Designing a minibinder against a HIT domain-containing protein

Target, a HIT domain-containing protein: MNDLSACPFCDRIQRGEYDGLSGAVAHFEPLNPVTPGHRLFVPTVHVEHPNWGAVGNAMNHAELHASGQPWDFNLITSSGAAATQSVPHLHIHYVPRRPDDGLHLPWTGQKRGHHA

Starting binder: SEERMARYRKQVMAEIREAFRAVKGMGVKMTEKEVEYLVAIVVRDFAKRHGVSAEDEAELQAFYRDQVKKNWERLKDAVN

Predicted structure:
């Protein structure tokens, strides 16, 4: 929490660059959205995985948002480089899904194809 | 008006309490300055959602900044 300017999510929240905030969770569109309506749910204080309370709170707000939308969706949070986390500040991706949107999940886009 | 500002303060206080509960649930210890910052975010967001004038928002910001300073010893226990 000591160097807020080094965290891009802390910086966006400090500058008021979000679409909404409730329960110490801000939400906004990521810089490179993968689908229309893709949104991040981010605790306003800098916290990192593992943090049960922060994950639960952010997931709750993401699910609430999703319940007001007409699409199927994924809620995804990633911890660690193998999971492609690039920003340590804990965040939840809300990813709206449509038929044939071209997005893969671990079990639908497996590149190695090891089935032997 | 004074009645309008009193109403705003009450509504903002409820949202600040919600934010404090959430932060306490995260287990994060906060300094007085970090609490002032969190409260400022809540006030700014409230003002945006309710179309609060820039003048009224500035008054709300000053009021709550003062409240955090004035009550820090009590708030320190409530958010940590």
């Amino acid at each position: 929490m000591n160097d807020l300017s080094a965290c891009p999510f802390c910086d966006r929240i400090q500058r008021g660059e979000y679409d909404g905030l409730s329960g110490a969770v801000a939400h906004f569109e990521p810089l490179n959205p993968v689908t229309p309506g893709h949104r991040l749910f981010v605790p306003t204080v800098h916290v990192e995985h593992p943090n049960w309370g922060a994950v639960g709170n952010a997931m709750n707000h993401a699910e609430l948002h999703a319940s007001g939308q007409p699409w199927d969706f994924n809620l995804i949070t990633s911890s660690g480089a193998a999971a492609t986390q690039s920003v340590p500040h804990l965040h939840i991706h809300y990813v709206p899904r449509r038929p044939d949107d071209g997005l893969h999940l671990p079990w639908t886009g497996q590149k190695r194809g090891h089935h032997a | 008006s004074e009645e309008r500002m009193a109403r705003y303060r009450k509504q903002v206080m409820a949202e600040i309490r919600e934010a404090f509960r959430a932060v306490k649930g995260m287990g994060v210890k906060m300094t007085e300055k970090e609490v002032e910052y969190l409260v400022a975010i809540v006030v700014r967001d409230f003002a945006k959602r309710h179309g609060v004038s820039a003048e009224d928002e500035a008054e709300l910001q000053a009021f709550y900044r003062d409240q955090v300073k004035k009550n820090w010893e009590r708030l320190k226990d409530a958010v940590n």

Every structure and outcome here comes from computed predictions, with nothing measured.

1. Is the V28Y/Y37Q variant predicted to hold the target more tightly than the starting binder, our incumbent? Result: seemingly not; its grip stays similar. In the binder's loop, Y28 adds target V45 to valine's contact with target V47, and binder V23 replaces M30 against V45. On helix 2, Q37 only grazes target Q14, where tyrosine rested. Gains and losses may cancel, and the incumbent stays.

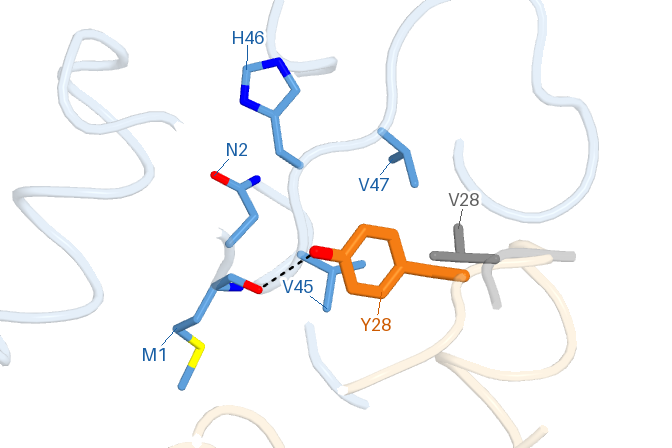
V28Y near target V45 and V47, with the old side chain gray, the new one orange and target residues blue. Here and below, any dashes link polar atoms that lie close in one sampled model; the text follows the consensus of the predictions, so the two can differ.

2. Does D45M weaken predicted binding? Result: yes, severely. Binder D45, on helix 2, lies against target Y18, but with methionine the binder cannot be placed reliably. An acidic group may suit the tyrosine's hydroxyl better than a nonpolar chain does.

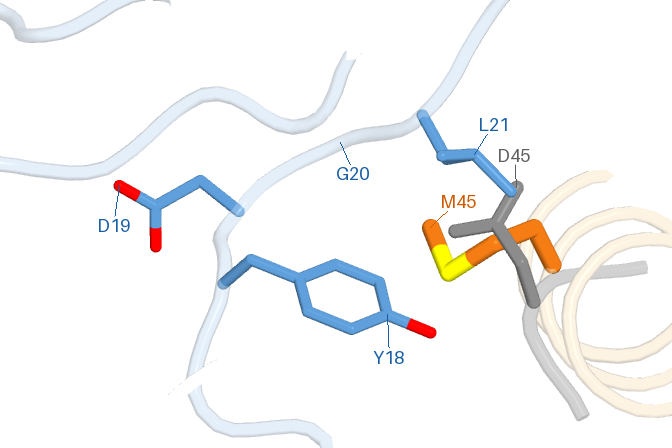
D45M beside target Y18, D19, G20 and L21.

3. What is your verdict on G25Q: a help, a hindrance, or neither for predicted binding? Result: neither, really. Binder G25, on helix 1, skims target G53, and glutamine merely brushes target G53 and N57, apparently too lightly to matter. Binder I41 picks up target Y18 while binder E34 loses target M1. We keep glycine.

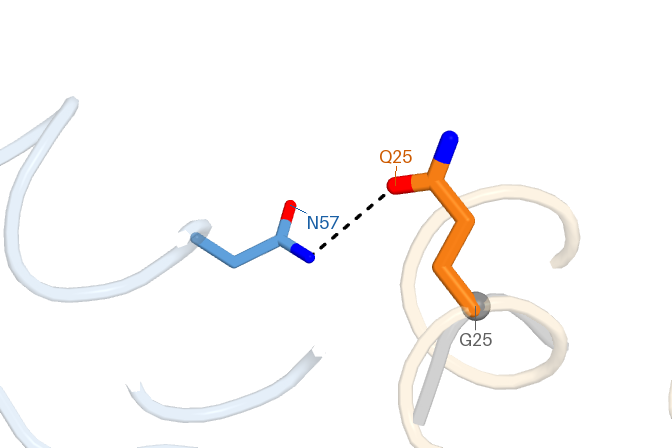
G25Q beside target N57.

4. How does M26E/V28L stack up against the incumbent on predicted binding? Result: far behind it. Binder M26, on helix 1, nestles against target P43 and A54 and makes a backbone hydrogen bond to target N51, while binder V28 meets target V47. The variant has no dependable pose. A charge on that nonpolar patch is a plausible cause, though leucine could share the blame.

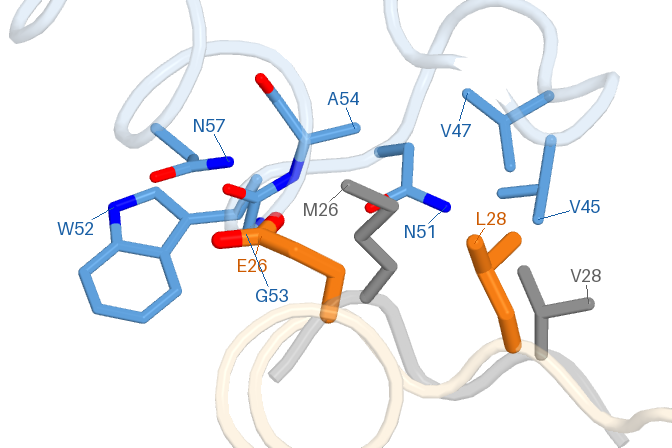
M26E/V28L laid onto the incumbent's pose, near target V47, N51 and A54.

5. Does the modelled A22L/Y37H variant hold on more tightly? Result: seemingly not; its grip loosens. In the incumbent, A22 on helix 1 sits against target G23, and Y37 against target Q14. The variant's placement is uncertain. Leucine may crowd a close approach, or histidine may offer too little surface; this step cannot separate them.

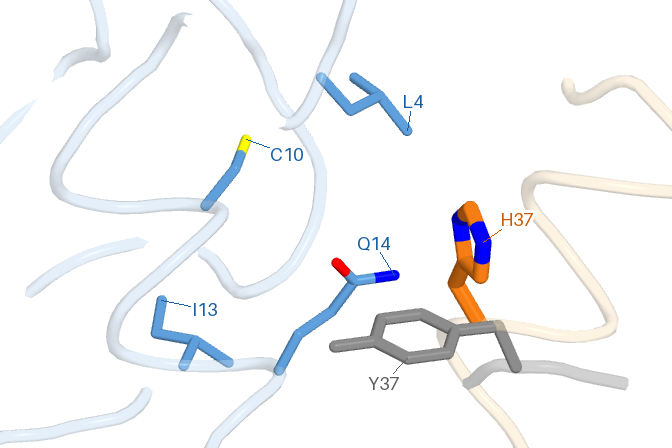
Y37H near target L4, C10, I13 and Q14.

6. Does M26S/D45M weaken computed binding? Result: yes, greatly. Serine is probably too short to cover target P43 and A54 as binder M26 does, and the acid facing target Y18 is gone. No convincing complex emerges. Since D45M is very damaging alone, we learn little about serine.

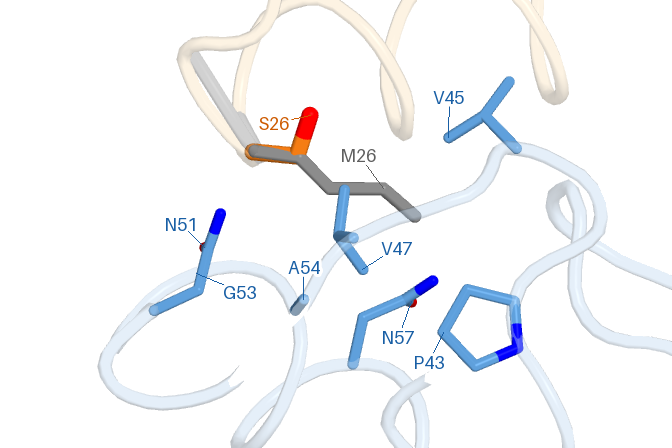
M26S laid onto the incumbent's pose, near target P43, N51 and A54.

7. Would you call D45E a help, a hindrance, or neither for predicted binding? Result: neither. Glutamate still rests on target Y18 and adds a hydrogen bond to it. Binder R44 hydrogen-bonds to the backbone of target I13 and Q14, and binder E34 moves from target M1 to L4. The extra bonds bring no evident benefit, so D45 stays, but the contrast with methionine suggests this site prefers an acid.

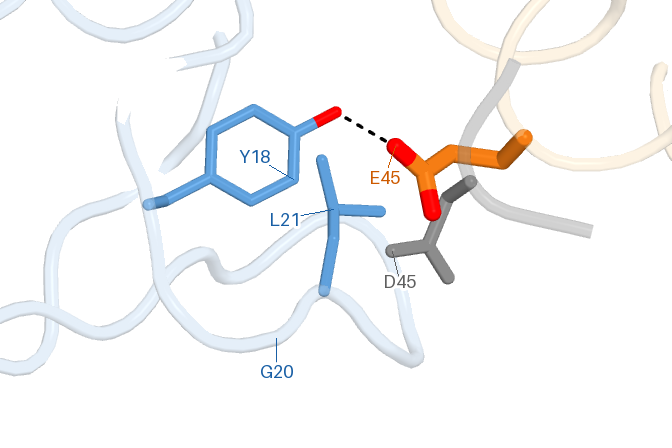
D45E beside target Y18, G20 and L21.

8. Where does I41E stand against the incumbent on modelled binding? Result: far behind. Binder I41, on helix 2, fits against target I13 and L21, and the variant finds no trustworthy position. Glutamate would presumably have to shed water between those hydrophobic side chains, with little in return.

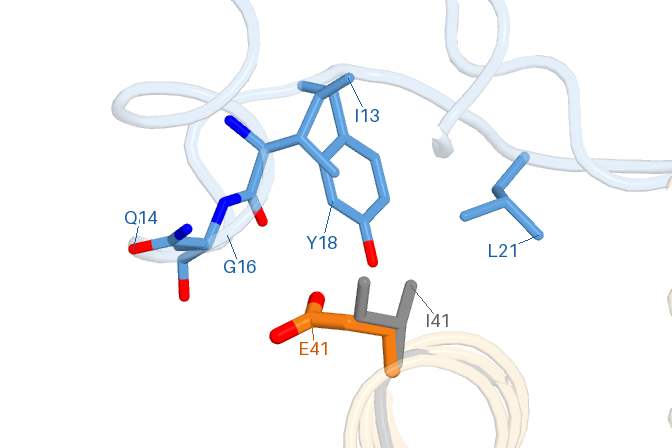
I41E laid onto the incumbent's pose, near target I13, Y18 and L21.

9. Should we expect M26A/L38F to grip the target more tightly? Result: seemingly not; its predicted grip loosens sharply. Alanine lacks methionine's reach toward target P43 and A54, and phenylalanine adds bulk on helix 2, where binder L38 just brushes target T44. With no reliable pose, lost packing and crowding both remain possible.

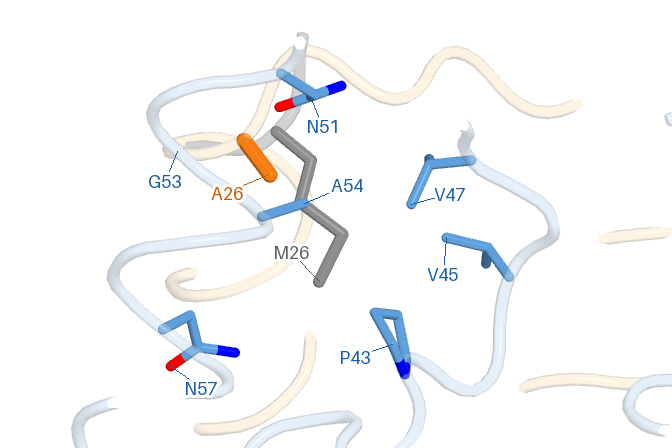
M26A laid onto the incumbent's pose, near target P43, N51 and A54.

10. Is K48I predicted to weaken binding? Result: yes, it is. Binder K48, on helix 2, makes only glancing contact with target Y18, yet isoleucine leaves the binder's placement in doubt. So faint a contact does not explain the loss.

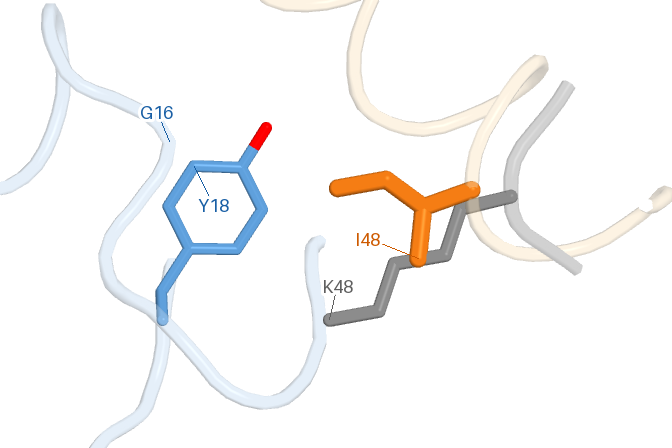
K48I beside target G16 and Y18.

11. Is V23F/K48I a help, a hindrance, or neither for computed binding? Result: a large hindrance. Binder V23, on helix 1, lies at the edge of target A24 and V45, and binder K48 near target Y18. The variant has no credible pose. It fares worse than K48I alone, suggesting that phenylalanine adds harm, perhaps through crowding.

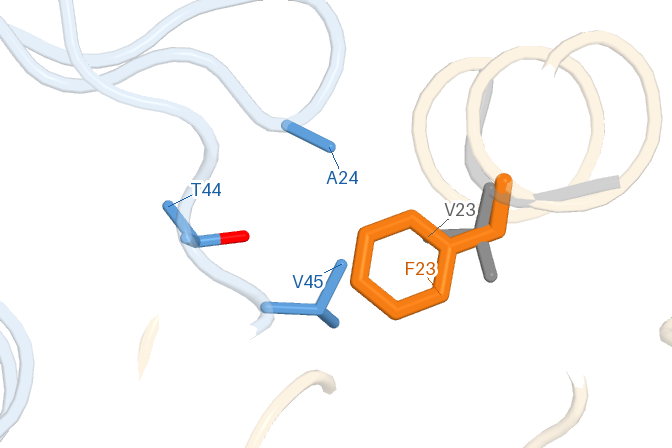
V23F laid onto the incumbent's pose, near target A24, T44 and V45.

12. How does E18R/L38A compare with the incumbent on predicted binding? Result: roughly level. Binder E18, on helix 1, grazes target G23, and binder L38 grazes target T44; neither replacement keeps a steady contact. Meanwhile binder V23 settles on target V45, and binder I41 on target T44. Both original side chains seem to contribute little. The starting binder remains the incumbent.

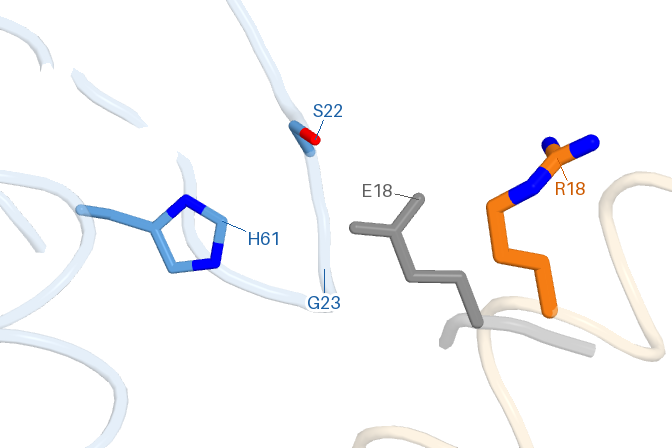
E18R near target S22, G23 and H61.

13. Is V28F/E34W modelled to hold the target more firmly? Result: seemingly not; its grip is much looser. In the incumbent, V28 meets target V47, and E34, on helix 2, meets target M1. The variant cannot be positioned with confidence. Two large rings may overfill this region, though the tyrosine tolerated in step 1 suggests that a ring at binder position 28 can fit.

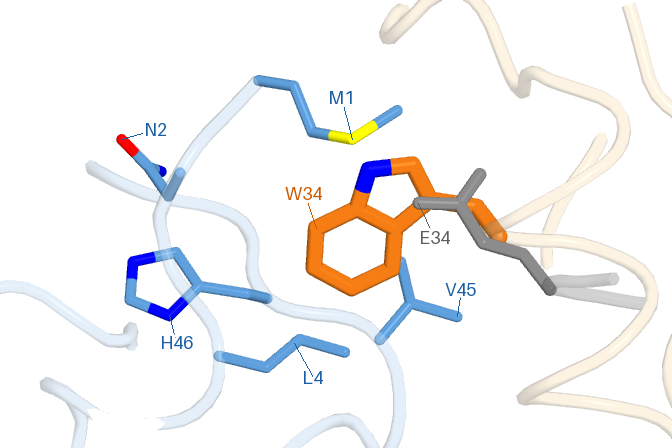
E34W near target M1, L4 and V45.

14. Does V28I/Y37Q weaken predicted binding? Result: no, it strengthens it, and the variant becomes the incumbent. Binder I28 spans target V45 and V47, where valine reached only V47, and binder Q37 rests on target L4, where tyrosine lay on Q14. Binder V23 gains target V45, and binder M26 gains target A24 and N57. Step 1 also carries Y37Q, so isoleucine accounts for the difference between these variants, perhaps because a branched aliphatic chain fits the two valines better than tyrosine. Whether Q37 itself helps is unresolved.

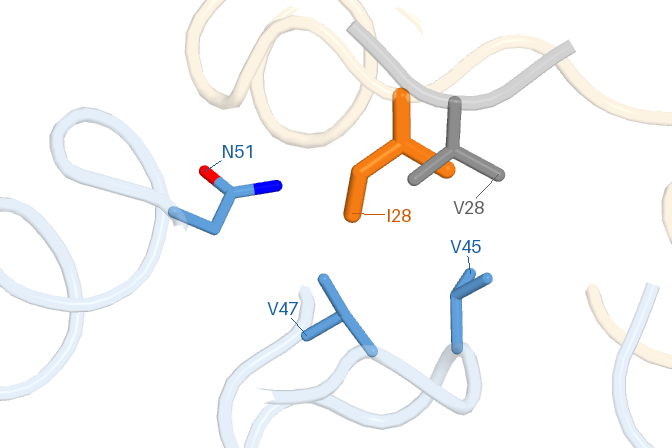
V28I beside target V45, V47 and N51.

15. How would you judge G25L for modelled binding: a help, a hindrance, or neither? Result: a hindrance. Where glycine skims target G53, leucine leans on target N57, but binder M26 loses target A24 and G53, and binder V23 loses target V45. The new contact seems to displace helix 1. Glutamine is tolerated here in the starting binder, so size alone may not be the reason.

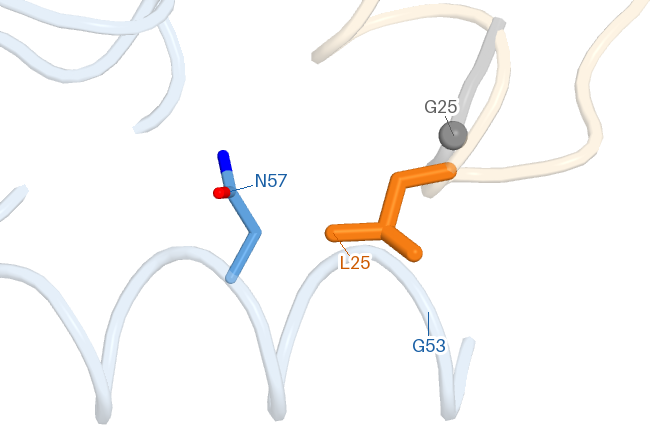
G25L beside target G53 and N57.

16. How does K48Y fare against the incumbent on computed binding? Result: behind it. In this incumbent, K48 hydrogen-bonds to the backbone of target G16 and Y18. Tyrosine makes no lasting contact, while binder V23 leaves target V45 and binder I41 leaves target Q14. Lysine's flexible, amine-tipped chain probably reaches backbone oxygens in a way that neither tyrosine nor isoleucine matches.

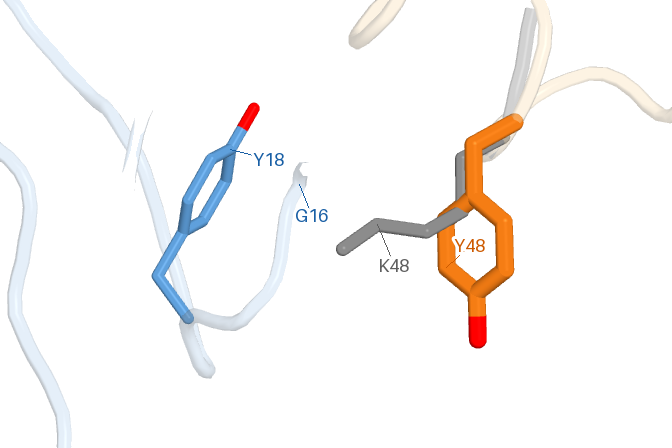
K48Y beside target G16 and Y18.

17. Is the L38Q variant predicted to hold on more tightly? Result: seemingly yes, by a wide margin, and it becomes the incumbent. Leucine hardly reaches target T44. Glutamine hydrogen-bonds to both its backbone and its side chain, and lies against target T44 and V45. The amide appears to satisfy polar groups that a hydrocarbon cannot, which would also explain why trimming leucine to alanine in step 12 seems to cost little.

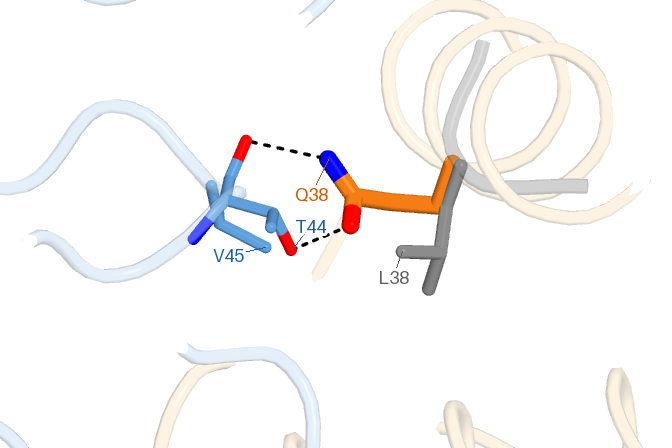
L38Q beside target T44 and V45.

18. Does D45I weaken modelled binding? Result: yes, drastically. Binder D45 now hydrogen-bonds to target Y18 and rests against target Y18 and L21. Isoleucine's side chain cannot make that bond, and no dependable complex appears. As with methionine, hydrophobic surface seems a poor replacement for the carboxylate.

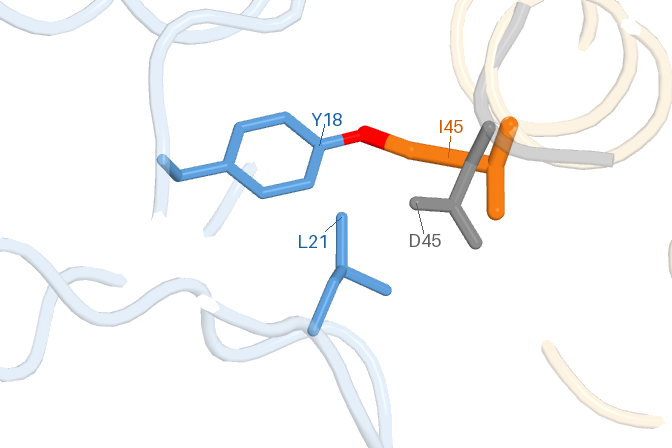
D45I beside target Y18 and L21.

19. What is your verdict on A22L/Q37H for predicted binding: a help, a hindrance, or neither? Result: a hindrance. Binder L22 keeps alanine's contact with target G23, and binder H37 presses on target Q14, which glutamine now only brushes. Binder I41 trades target Q14 for T44, binder K48 comes to rest on target Y18, and binder M26 loses target A24. The helices may be seated less well, but as in step 5, neither substitution can be singled out.

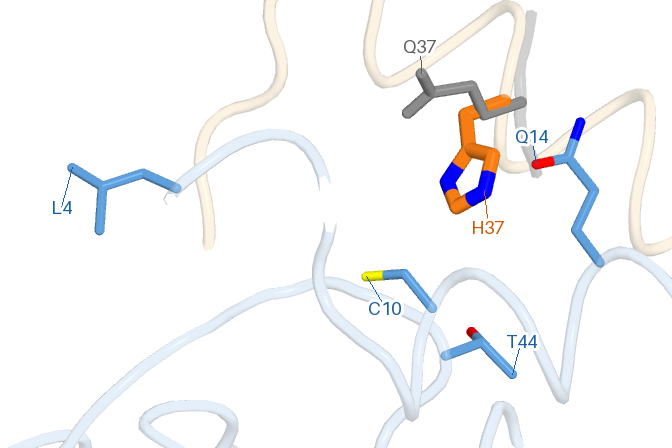
Q37H near target L4, C10, Q14 and T44.

The best design is the incumbent from step 17. It carries V28I/Y37Q/L38Q, has a confidently modelled interface, and is predicted to bind far better than the start.

Final binder: SEERMARYRKQVMAEIREAFRAVKGMGIKMTEKEVEQQVAIVVRDFAKRHGVSAEDEAELQAFYRDQVKKNWERLKDAVN

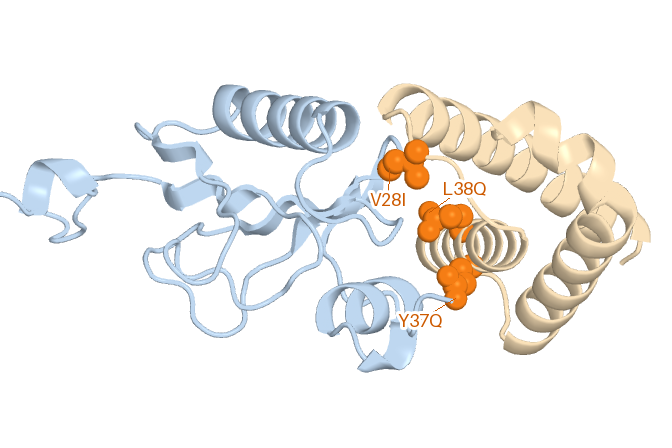
The final complex, with the target pale blue, the binder pale orange and the V28I/Y37Q/L38Q side chains as orange spheres.

So what does this target want from a binder? Along helix 1 and the loop, the predictions favor nonpolar side chains of modest bulk: binder A22 on target G23, binder V23 on target V45, binder M26 across target A24, G53, A54 and N57, and binder I28 over target V45 and V47.

Along helix 2, they favor hydrogen bonds flanking a hydrophobic residue. The clearest gain comes from glutamine at binder position 38, facing target T44. Binder I41 covers target I13 and Q14, an acid at binder position 45 pairs with target Y18, and binder K48 reaches the backbone of target G16 and Y18. Binder K33 also meets target M1, though its importance is untested.

The predictions disfavor an acid at binder position 41, methionine or isoleucine at 45, isoleucine or tyrosine at 48, and leucine at 25. Replacing M26 or adding bulk at 22, 23 or 34 also looks risky, although that evidence comes only from paired substitutions.